The binder, a 67-residue minibinder, covers a surface of helices and adjoining loops on a stage 0 sporulation protein A homolog from Eubacteriales. Its two helices lie across nonpolar side chains bordered by polar and charged ones. All structures here are computed models, and every binding outcome is a prediction drawn from them, with nothing measured.

Target sequence: MKRVLLINDSKLENAIMKDMLSSINYEVSTTDEYHAIKAVQDFCPDYIITNYIMKEINGDQLAAVIKVQYPNVKCIISSSNPIDIGNFDRKKINAVIKTPIDRNELKRVLENVSNENAAKQVDSEAIESNKHCNKCGKLLDFNFGTYFFCPFCGNKI

Starting binder: NEEEFSLSGISDEDLRDLLRIILSMIRKRKKRKAKKDDDDDDDDKKFFELIMSLINILAAFMAAASQ

Each mutant is compared with the parent, the best design up to that point. Substitutions are always in the binder, and the residues they touch are the target's.

## Position 38

Asp38, in the loop between the binder's helices, grazes the target's Lys55. If D38E were built, would we expect it to beat the parent? Probably not; they would be even. Glu38 finds no lasting partner, suggesting that this position contributes little.

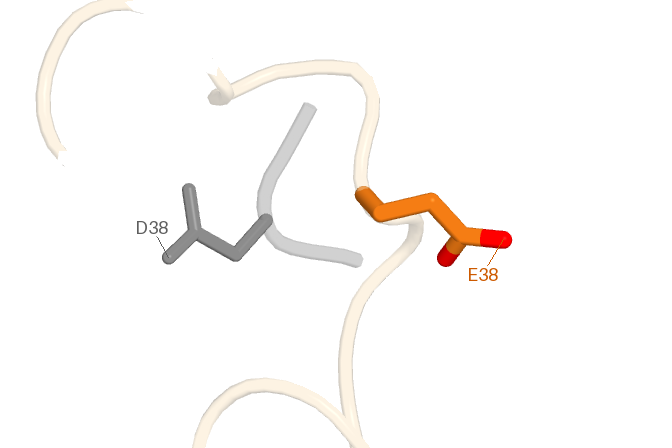
D38E, with the old binder laid onto the new pose, has the old side chain gray and the new one orange; target residues, blue in the close-ups, are too distant to appear here. These views use one predicted model apiece and draw its polar contacts as dashes; the text goes by what most predictions agree on, which may be fewer bonds.

## Position 54

The binder's Leu54, in its second helix, rests on the target's Val65. How does L54F alter the modeled interaction? It leaves the strength about the same. The ring also reaches the target's Ile37 and Ile57, and the binder's Leu50 meets Tyr34, but its Ile21 loses the target's Ile57. The gains and the loss may cancel.

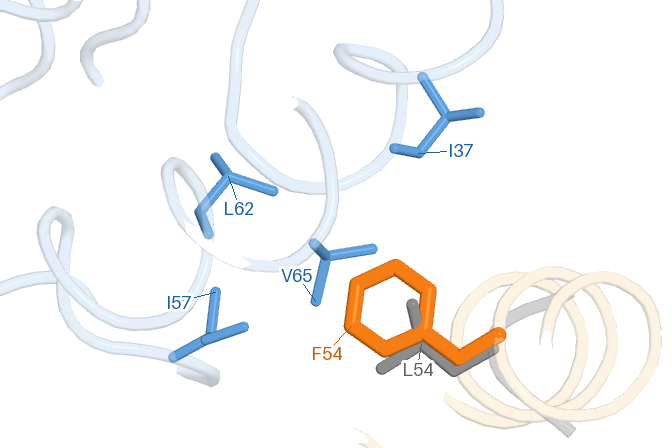
L54F beside target Ile37, Ile57, Leu62 and Val65.

## Position 14

Asp14, in the binder's first helix, forms a salt bridge with the target's Lys92. True or false: D14A weakens predicted binding? False; it barely shifts. Ala14 gives up the bridge and only brushes Val68. Exposed ion pairs compete with water, which may make this one dispensable.

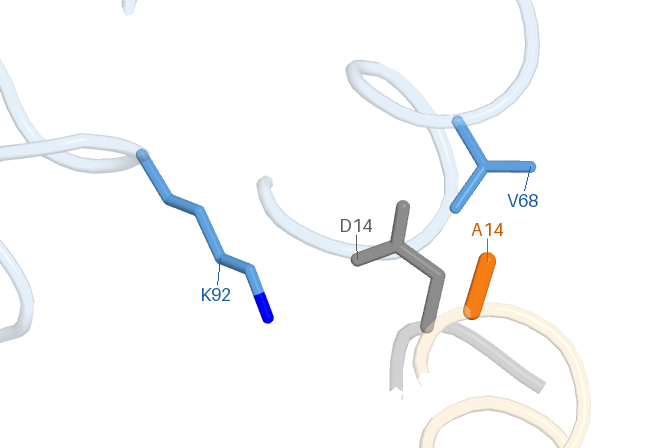
D14A with target Val68 and Lys92.

## Positions 3, 5 and 61

Glu3 and Phe5, in the binder's N-terminal loop, have no steady partners, while Phe61 in its second helix lies against the target's Val68. Does E3M+F5P+F61M improve the fit? Yes, predicted binding improves greatly, and this mutant becomes the parent.

Met3 makes a backbone-to-backbone hydrogen bond with the target's Gln41 and nestles against Gln41, Cys44, Tyr70 and Val73. Pro5 meets Gln69 and Tyr70, Met61 keeps Val68, and the binder's Glu2 now hydrogen-bonds to Gln41. Flexible, nonpolar methionine suits such a patch, and proline may stiffen the loop. Anchoring this segment probably explains the gain, though no substitution is tested alone.

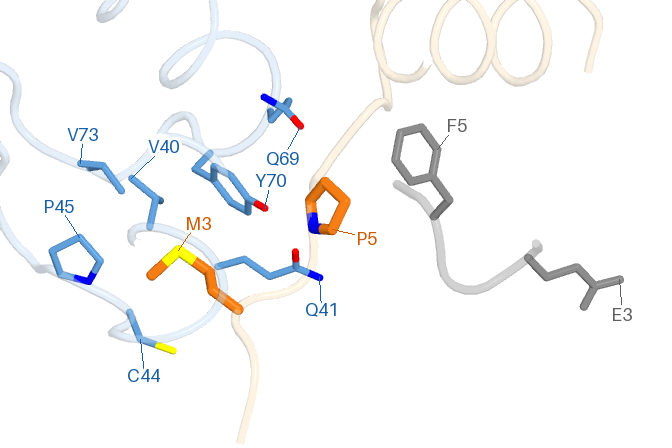
E3M+F5P, with the old binder laid onto the new pose, among target Gln41, Cys44, Gln69, Tyr70 and Val73.

## Positions 3, 5 and 46

The binder's Met3 and Pro5 share the target's Tyr70, and Lys46 in the second helix leans on Tyr34. Is M3N+P5V+K46Y predicted to be a stronger binder or a weaker one? A weaker one. Tyr46 adds the target's His35, but Asn3 and Val5 hold nothing steadily, and the binder's Glu2 leaves Gln41. Short, polar asparagine seems ill suited to replacing methionine, and the released loop is the likely cost.

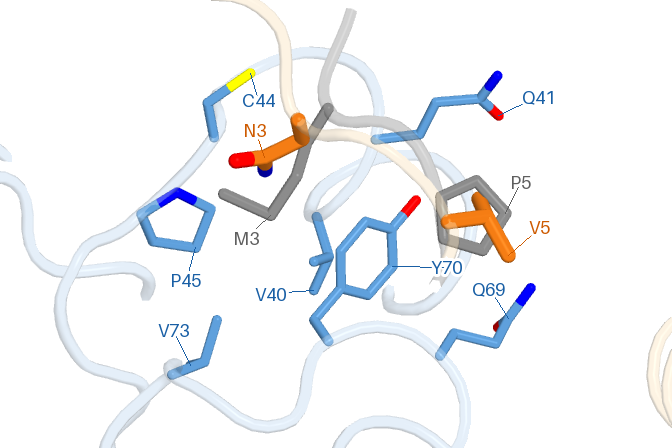
M3N+P5V near target Gln41, Cys44, Gln69, Tyr70 and Val73.

## Position 6

Ser6, in the same binder loop, shares a backbone hydrogen bond with the target's Gln69. Would S6D be expected to outdo the parent? Most likely, yes, and it becomes the new parent. Asp6 keeps the bond and adds contact with Pro71. With no salt bridge formed, the short acid may help by settling the loop's shape.

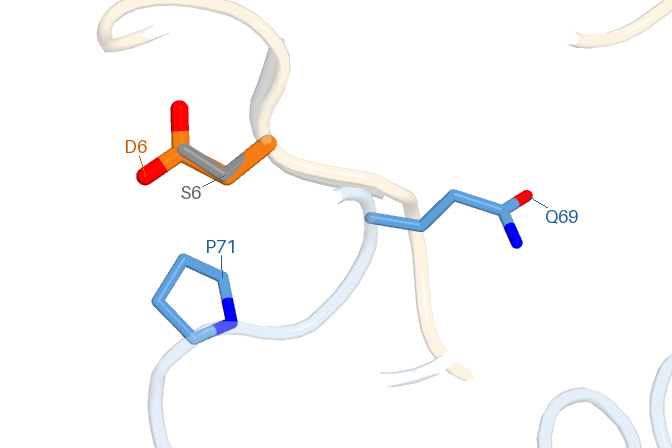
S6D with target Gln69 and Pro71.

## Positions 18, 28, 46 and 47

In the binder's first helix, Leu18 skims the target's Val65, and Lys28 hydrogen-bonds to Asn58 and the backbone of Met54 and Lys55. In its second, Lys46 touches Tyr34 and Phe47 touches Glu56. What does L18K+K28R+K46R+F47Y do to the predicted interaction? It diminishes it sharply. No reliable pose emerges, so contacts cannot explain the loss. Arginine's broad tip might misfit the site that holds lysine's amine, but that is conjecture.

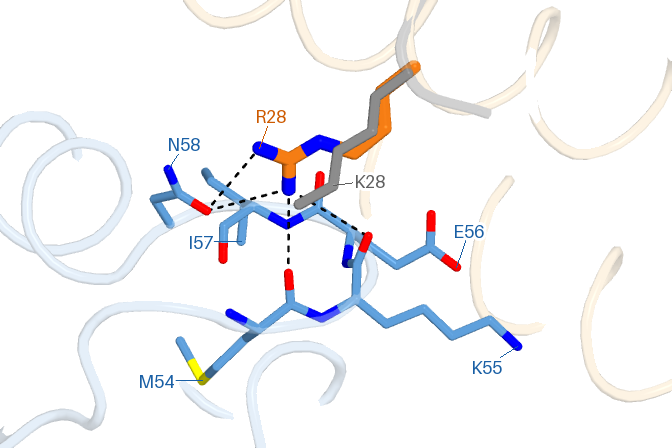
K28R beside the target stretch from Met54 to Asn58.

## Positions 2, 6, 10 and 21

In the binder's N-terminal loop, Glu2 touches the target's Gln41, Asp6 holds Gln69 and Pro71, and Ile10 grazes Val68. Its first-helix Ile21 sits on the target's Ile57 and Gln61. True or false: E2D+D6E+I10L+I21F makes a weaker binder in the model? True, much weaker. The pose shifts, and although Phe21 keeps its partners, none of the new loop residues makes steady contact. The binder's Met3 also loses its backbone bond, Cys44 and Tyr70. Even conservative swaps, taken together, can apparently dislodge the loop.

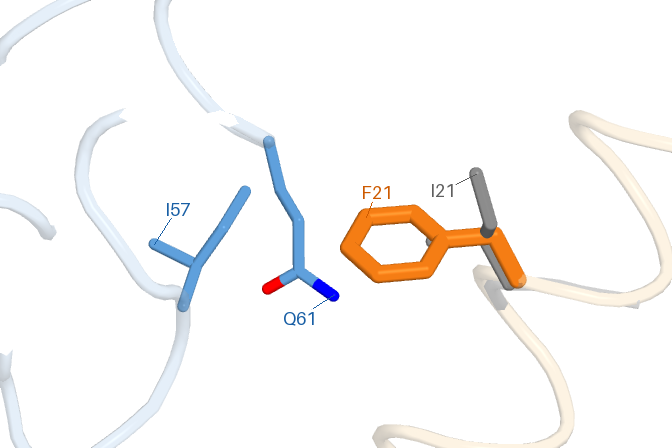
I21F, with the old binder laid onto the new pose, against target Ile57 and Gln61.

## Positions 2, 54 and 57

The binder's Glu2 lies on the target's Gln41, its Leu54 on Val65, and its second-helix Ile57 on Ile37 and Gln69. Does E2L+L54I+I57N improve complementarity? No, predicted binding worsens greatly. Ile54 keeps Val65, and Asn57 hydrogen-bonds to Gln69 but abandons Ile37. Leu2 has no stable partner, and the binder's Met3 loses its backbone bond. A new polar bond probably cannot repay lost nonpolar packing and a looser loop.

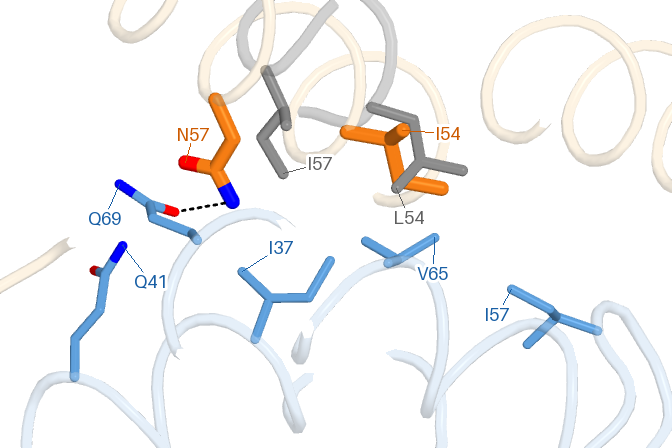
L54I+I57N with target Ile37, Gln41, Ile57, Val65 and Gln69.

## Position 6 again

The binder's Asp6 bonds to the backbone of the target's Gln69 and touches Pro71. Should we expect D6K to bind more strongly or more weakly? More weakly. Lys6 keeps both contacts, so these alone do not explain aspartate's advantage. Elsewhere the binder's Asp17 pairs with Lys92, while its Glu2 slips off Gln41. Length or charge at position 6 may influence how the loop lies.

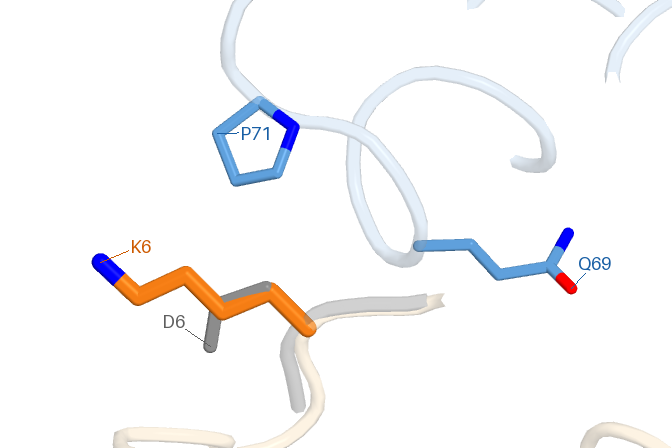
D6K with target Gln69 and Pro71.

## Positions 2, 18 and 32

The binder's Glu2 touches the target's Gln41, close to the like-charged Asp42, and its Leu18 skims Val65. Arg32, in the first helix, forms a salt bridge with Glu56 and hydrogen-bonds to the Lys55 backbone. Would E2Y+L18Y+R32V be expected to beat the parent? Probably not; it would fall far short. Tyr2 hydrogen-bonds to Gln41 and Tyr18 covers Val65 and Val68, but Val32 holds nothing. Short, uncharged valine cannot reproduce arginine's bonds, which plausibly outweighs the gains.

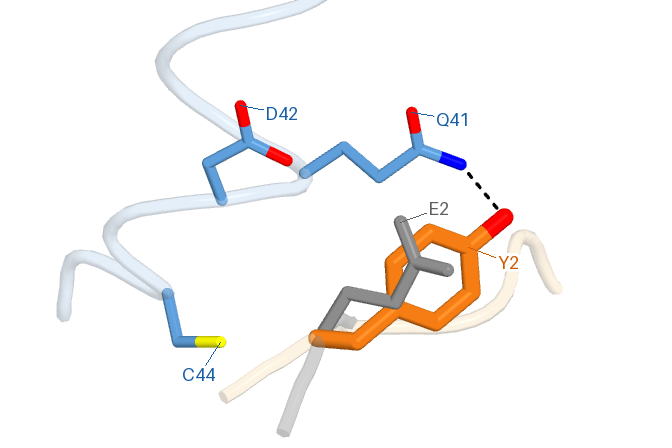
E2Y near target Gln41, Asp42 and Cys44.

## Positions 6, 21, 32 and 57

The binder's Asp6 meets the target's Gln69 and Pro71, and its Ile21 meets Ile57 and Gln61. Its Arg32 grips Lys55 and Glu56, and its own Ile57 contacts Ile37 and Gln69. How does D6K+I21L+R32M+I57M change the modeled interaction? It weakens it greatly. Lys6, Leu21 and Met57 keep their partners, with Met57 adding Val65, but Met32 merely grazes Lys55. The binder's Ser24 also loses its hydrogen bond to Gln61. D6K is already unfavorable alone, and losing the arginine probably compounds the harm.

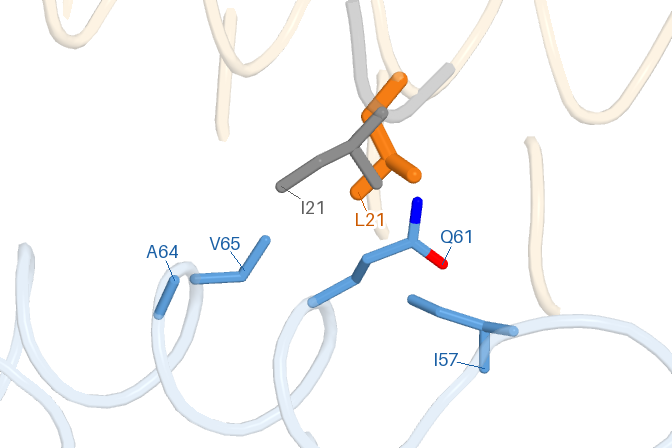
I21L with target Ile57, Gln61, Ala64 and Val65.

## Positions 3, 10 and 21

The binder's Met3 fills the patch around the target's Tyr70, its Ile10 brushes Val68, and its Ile21 rests on Ile57 and Gln61. True or false: M3I+I10W+I21Y lowers predicted affinity? True, and by a wide margin. Trp10 lies against Val68 and Tyr21 adds a hydrogen bond to the Asn58 backbone, but Ile3 retains only Tyr70. Being nonpolar may be insufficient at position 3, where branched isoleucine lacks methionine's reach.

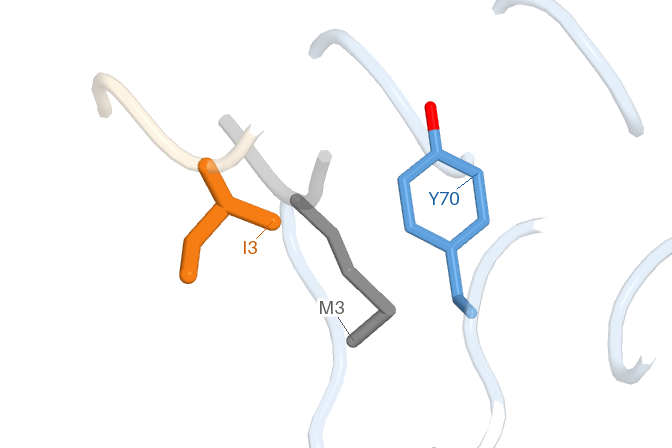
M3I, with the old binder laid onto the new pose, beside target Tyr70.

## Position 38 again

The binder's Asp38 still has only a glancing contact with the target's Lys55. Does D38G improve the fit? No, predicted binding is essentially unchanged, and the parent stays. Gly38 makes no lasting contact. Since lengthening and removing this side chain are both neutral, it seems unimportant.

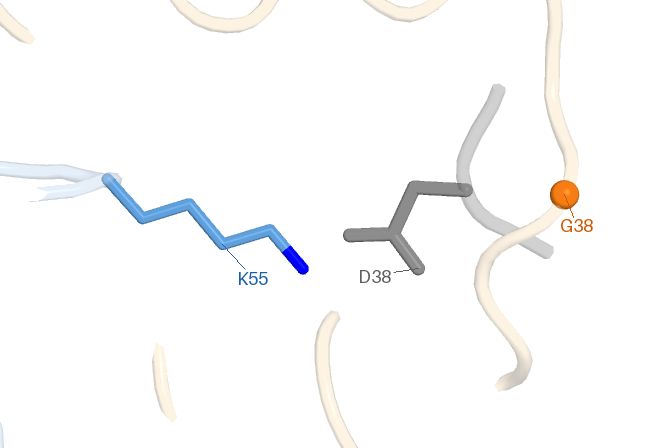
D38G near target Lys55.

## Position 22

Ile22, in the binder's first helix, has no steady target partner. Is I22V a stronger or a weaker binder in the model? Neither; it binds equivalently. Val22 also stays clear of the target, so trimming it presumably costs little. The binder's Ile10 and Ile21 pick up Val68 and Val65 without evident benefit.

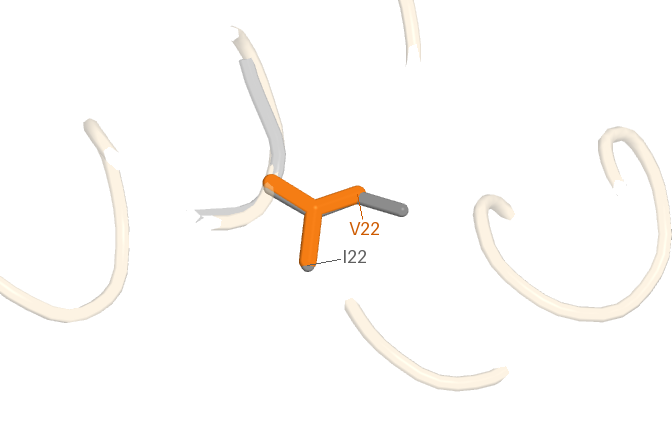
I22V, with no target residue near enough to draw.

## Positions 7, 25 and 28

Leu7 in the binder's loop touches the target's Gln69. Met25 in its first helix lies on the target's Ile57, and its Lys28 bonds to Met54, Lys55 and Asn58. Would L7H+M25Y+K28Y be predicted to surpass the parent? Probably not; it would fall well behind. The model settles on no trustworthy pose, leaving the cause open. Two bulky rings might crowd this site, and both mutants that replace Lys28 lose a dependable pose.

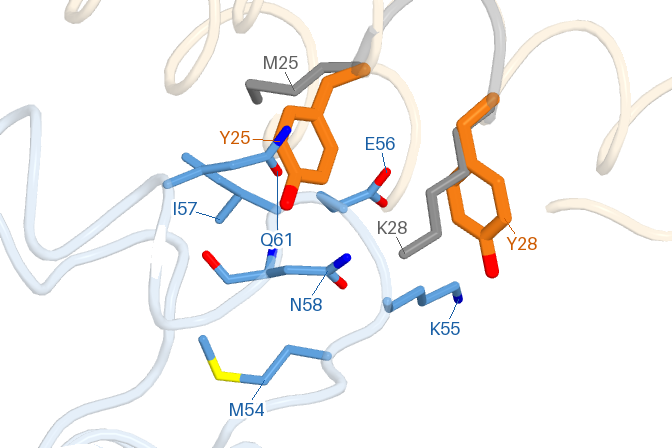
M25Y+K28Y, laid onto the parent's pose, beside target Met54 through Asn58 and Gln61.

## Positions 7, 43, 46 and 53

The binder's Leu7 touches the target's Gln69. Along its second helix, Asp43 pairs with Lys55, Lys46 leans on Tyr34, and Ser53 grazes Ile37. What does L7Y+D43E+K46L+S53E do to the predicted interaction? It enhances it, and this mutant takes over as parent. Tyr7, Glu43 and Leu46 keep the same partners, while Glu53 sits more fully against Ile37. Leucine suits an aromatic face, and glutamate favors helices more than aspartate or serine does, but the credit cannot be divided.

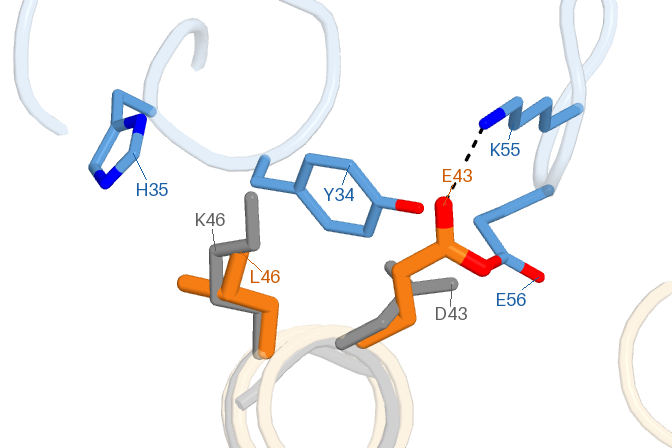
D43E+K46L with target Tyr34, His35, Lys55 and Glu56.

## Positions 2, 47 and 53

The binder's Glu2 hydrogen-bonds to the target's Gln41, its Phe47 lies against Glu56, and its Glu53 against Ile37. True or false: E2G+F47L+E53L is computed to bind more weakly? True, far more weakly. Gly2 only brushes Gln41 and Cys44, Leu47 loses Glu56, and Leu53 moves to Gln69. The binder's Met25 leaves the target's Ile57, and its Lys28 loses the bonds to the target backbone. The Phe47 ring may help brace this whole region.

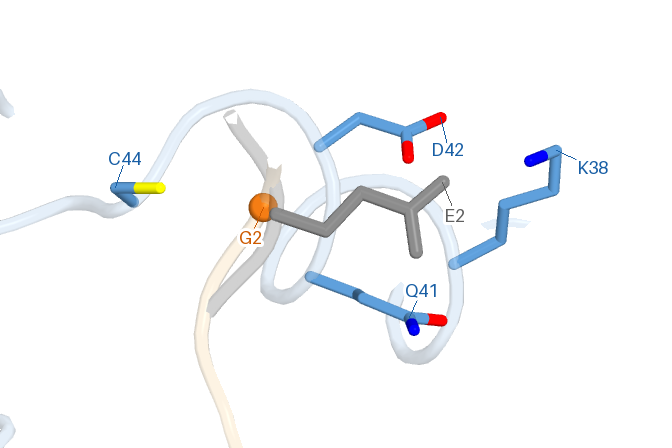
E2G near target Lys38, Gln41, Asp42 and Cys44.

## Position 29

Arg29, in the binder's first helix, forms a salt bridge with the target's Glu56. Does R29H improve complementarity? No, modeled binding stays about level, and the parent is kept. His29 hydrogen-bonds to Glu56 instead, while the binder's Arg32 loses its bond to the Lys55 backbone. A hydrogen-bonding partner appears sufficient at position 29.

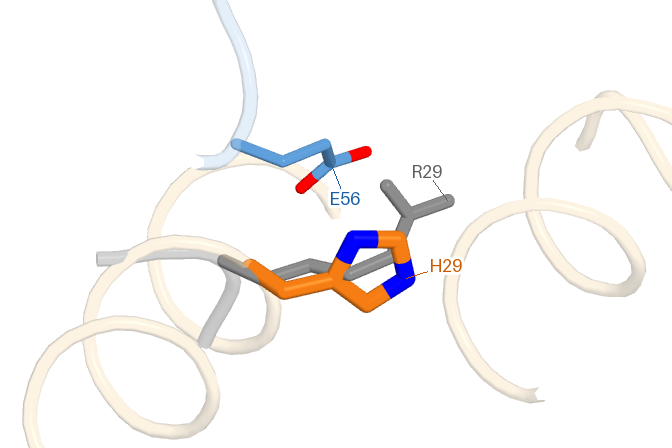
R29H with target Glu56.

## What the predictions favor

The best design carries E3M+F5P+S6D+L7Y+D43E+K46L+S53E+F61M. It has a confidently modeled interface and is predicted to bind far better than the starting binder.

Final binder: NEMEPDYSGISDEDLRDLLRIILSMIRKRKKRKAKKDDDDDDEDKLFFELIMELINILAAMMAAASQ

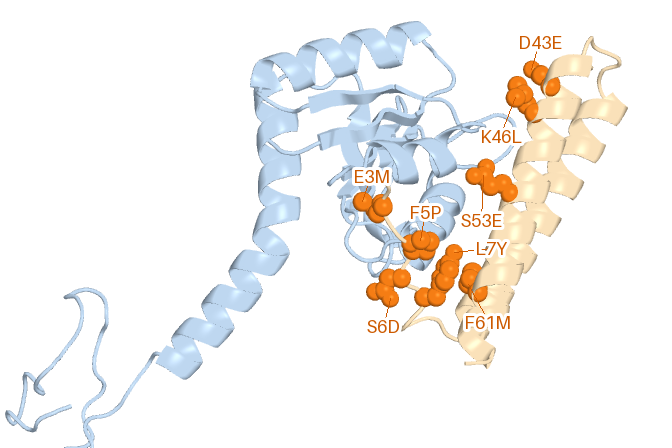
The final complex, with the target pale blue, the binder pale orange, and side chains that differ from the start as orange spheres.

The predictions favor an anchored N-terminal loop. That means a long, flexible, nonpolar side chain at binder position 3 against the target's Cys44, Tyr70 and Val73, flanked by Glu2 and Pro5, with backbone bonds to the target's Gln41 and Gln69. At position 6, aspartate outperforms serine and lysine.

Along the helices, they favor nonpolar side chains at binder positions 21, 25, 46, 54, 57 and 61, covering the target's Tyr34, Ile37, Ile57, Val65 and Val68. The target loop from Met54 to Asn58 appears to want the amine of the binder's Lys28, the long positive side chain of Arg32 and the ring of Phe47, with Glu43 opposite the target's Lys55. Most of these preferences are inferred from combined substitutions. Binder positions 14, 22, 29, 38 and 54 tolerate the single changes tried.

The models argue against short or branched residues at position 3, against replacing Lys28 or Arg32, and against adding bulky rings elsewhere at the expense of these anchoring contacts.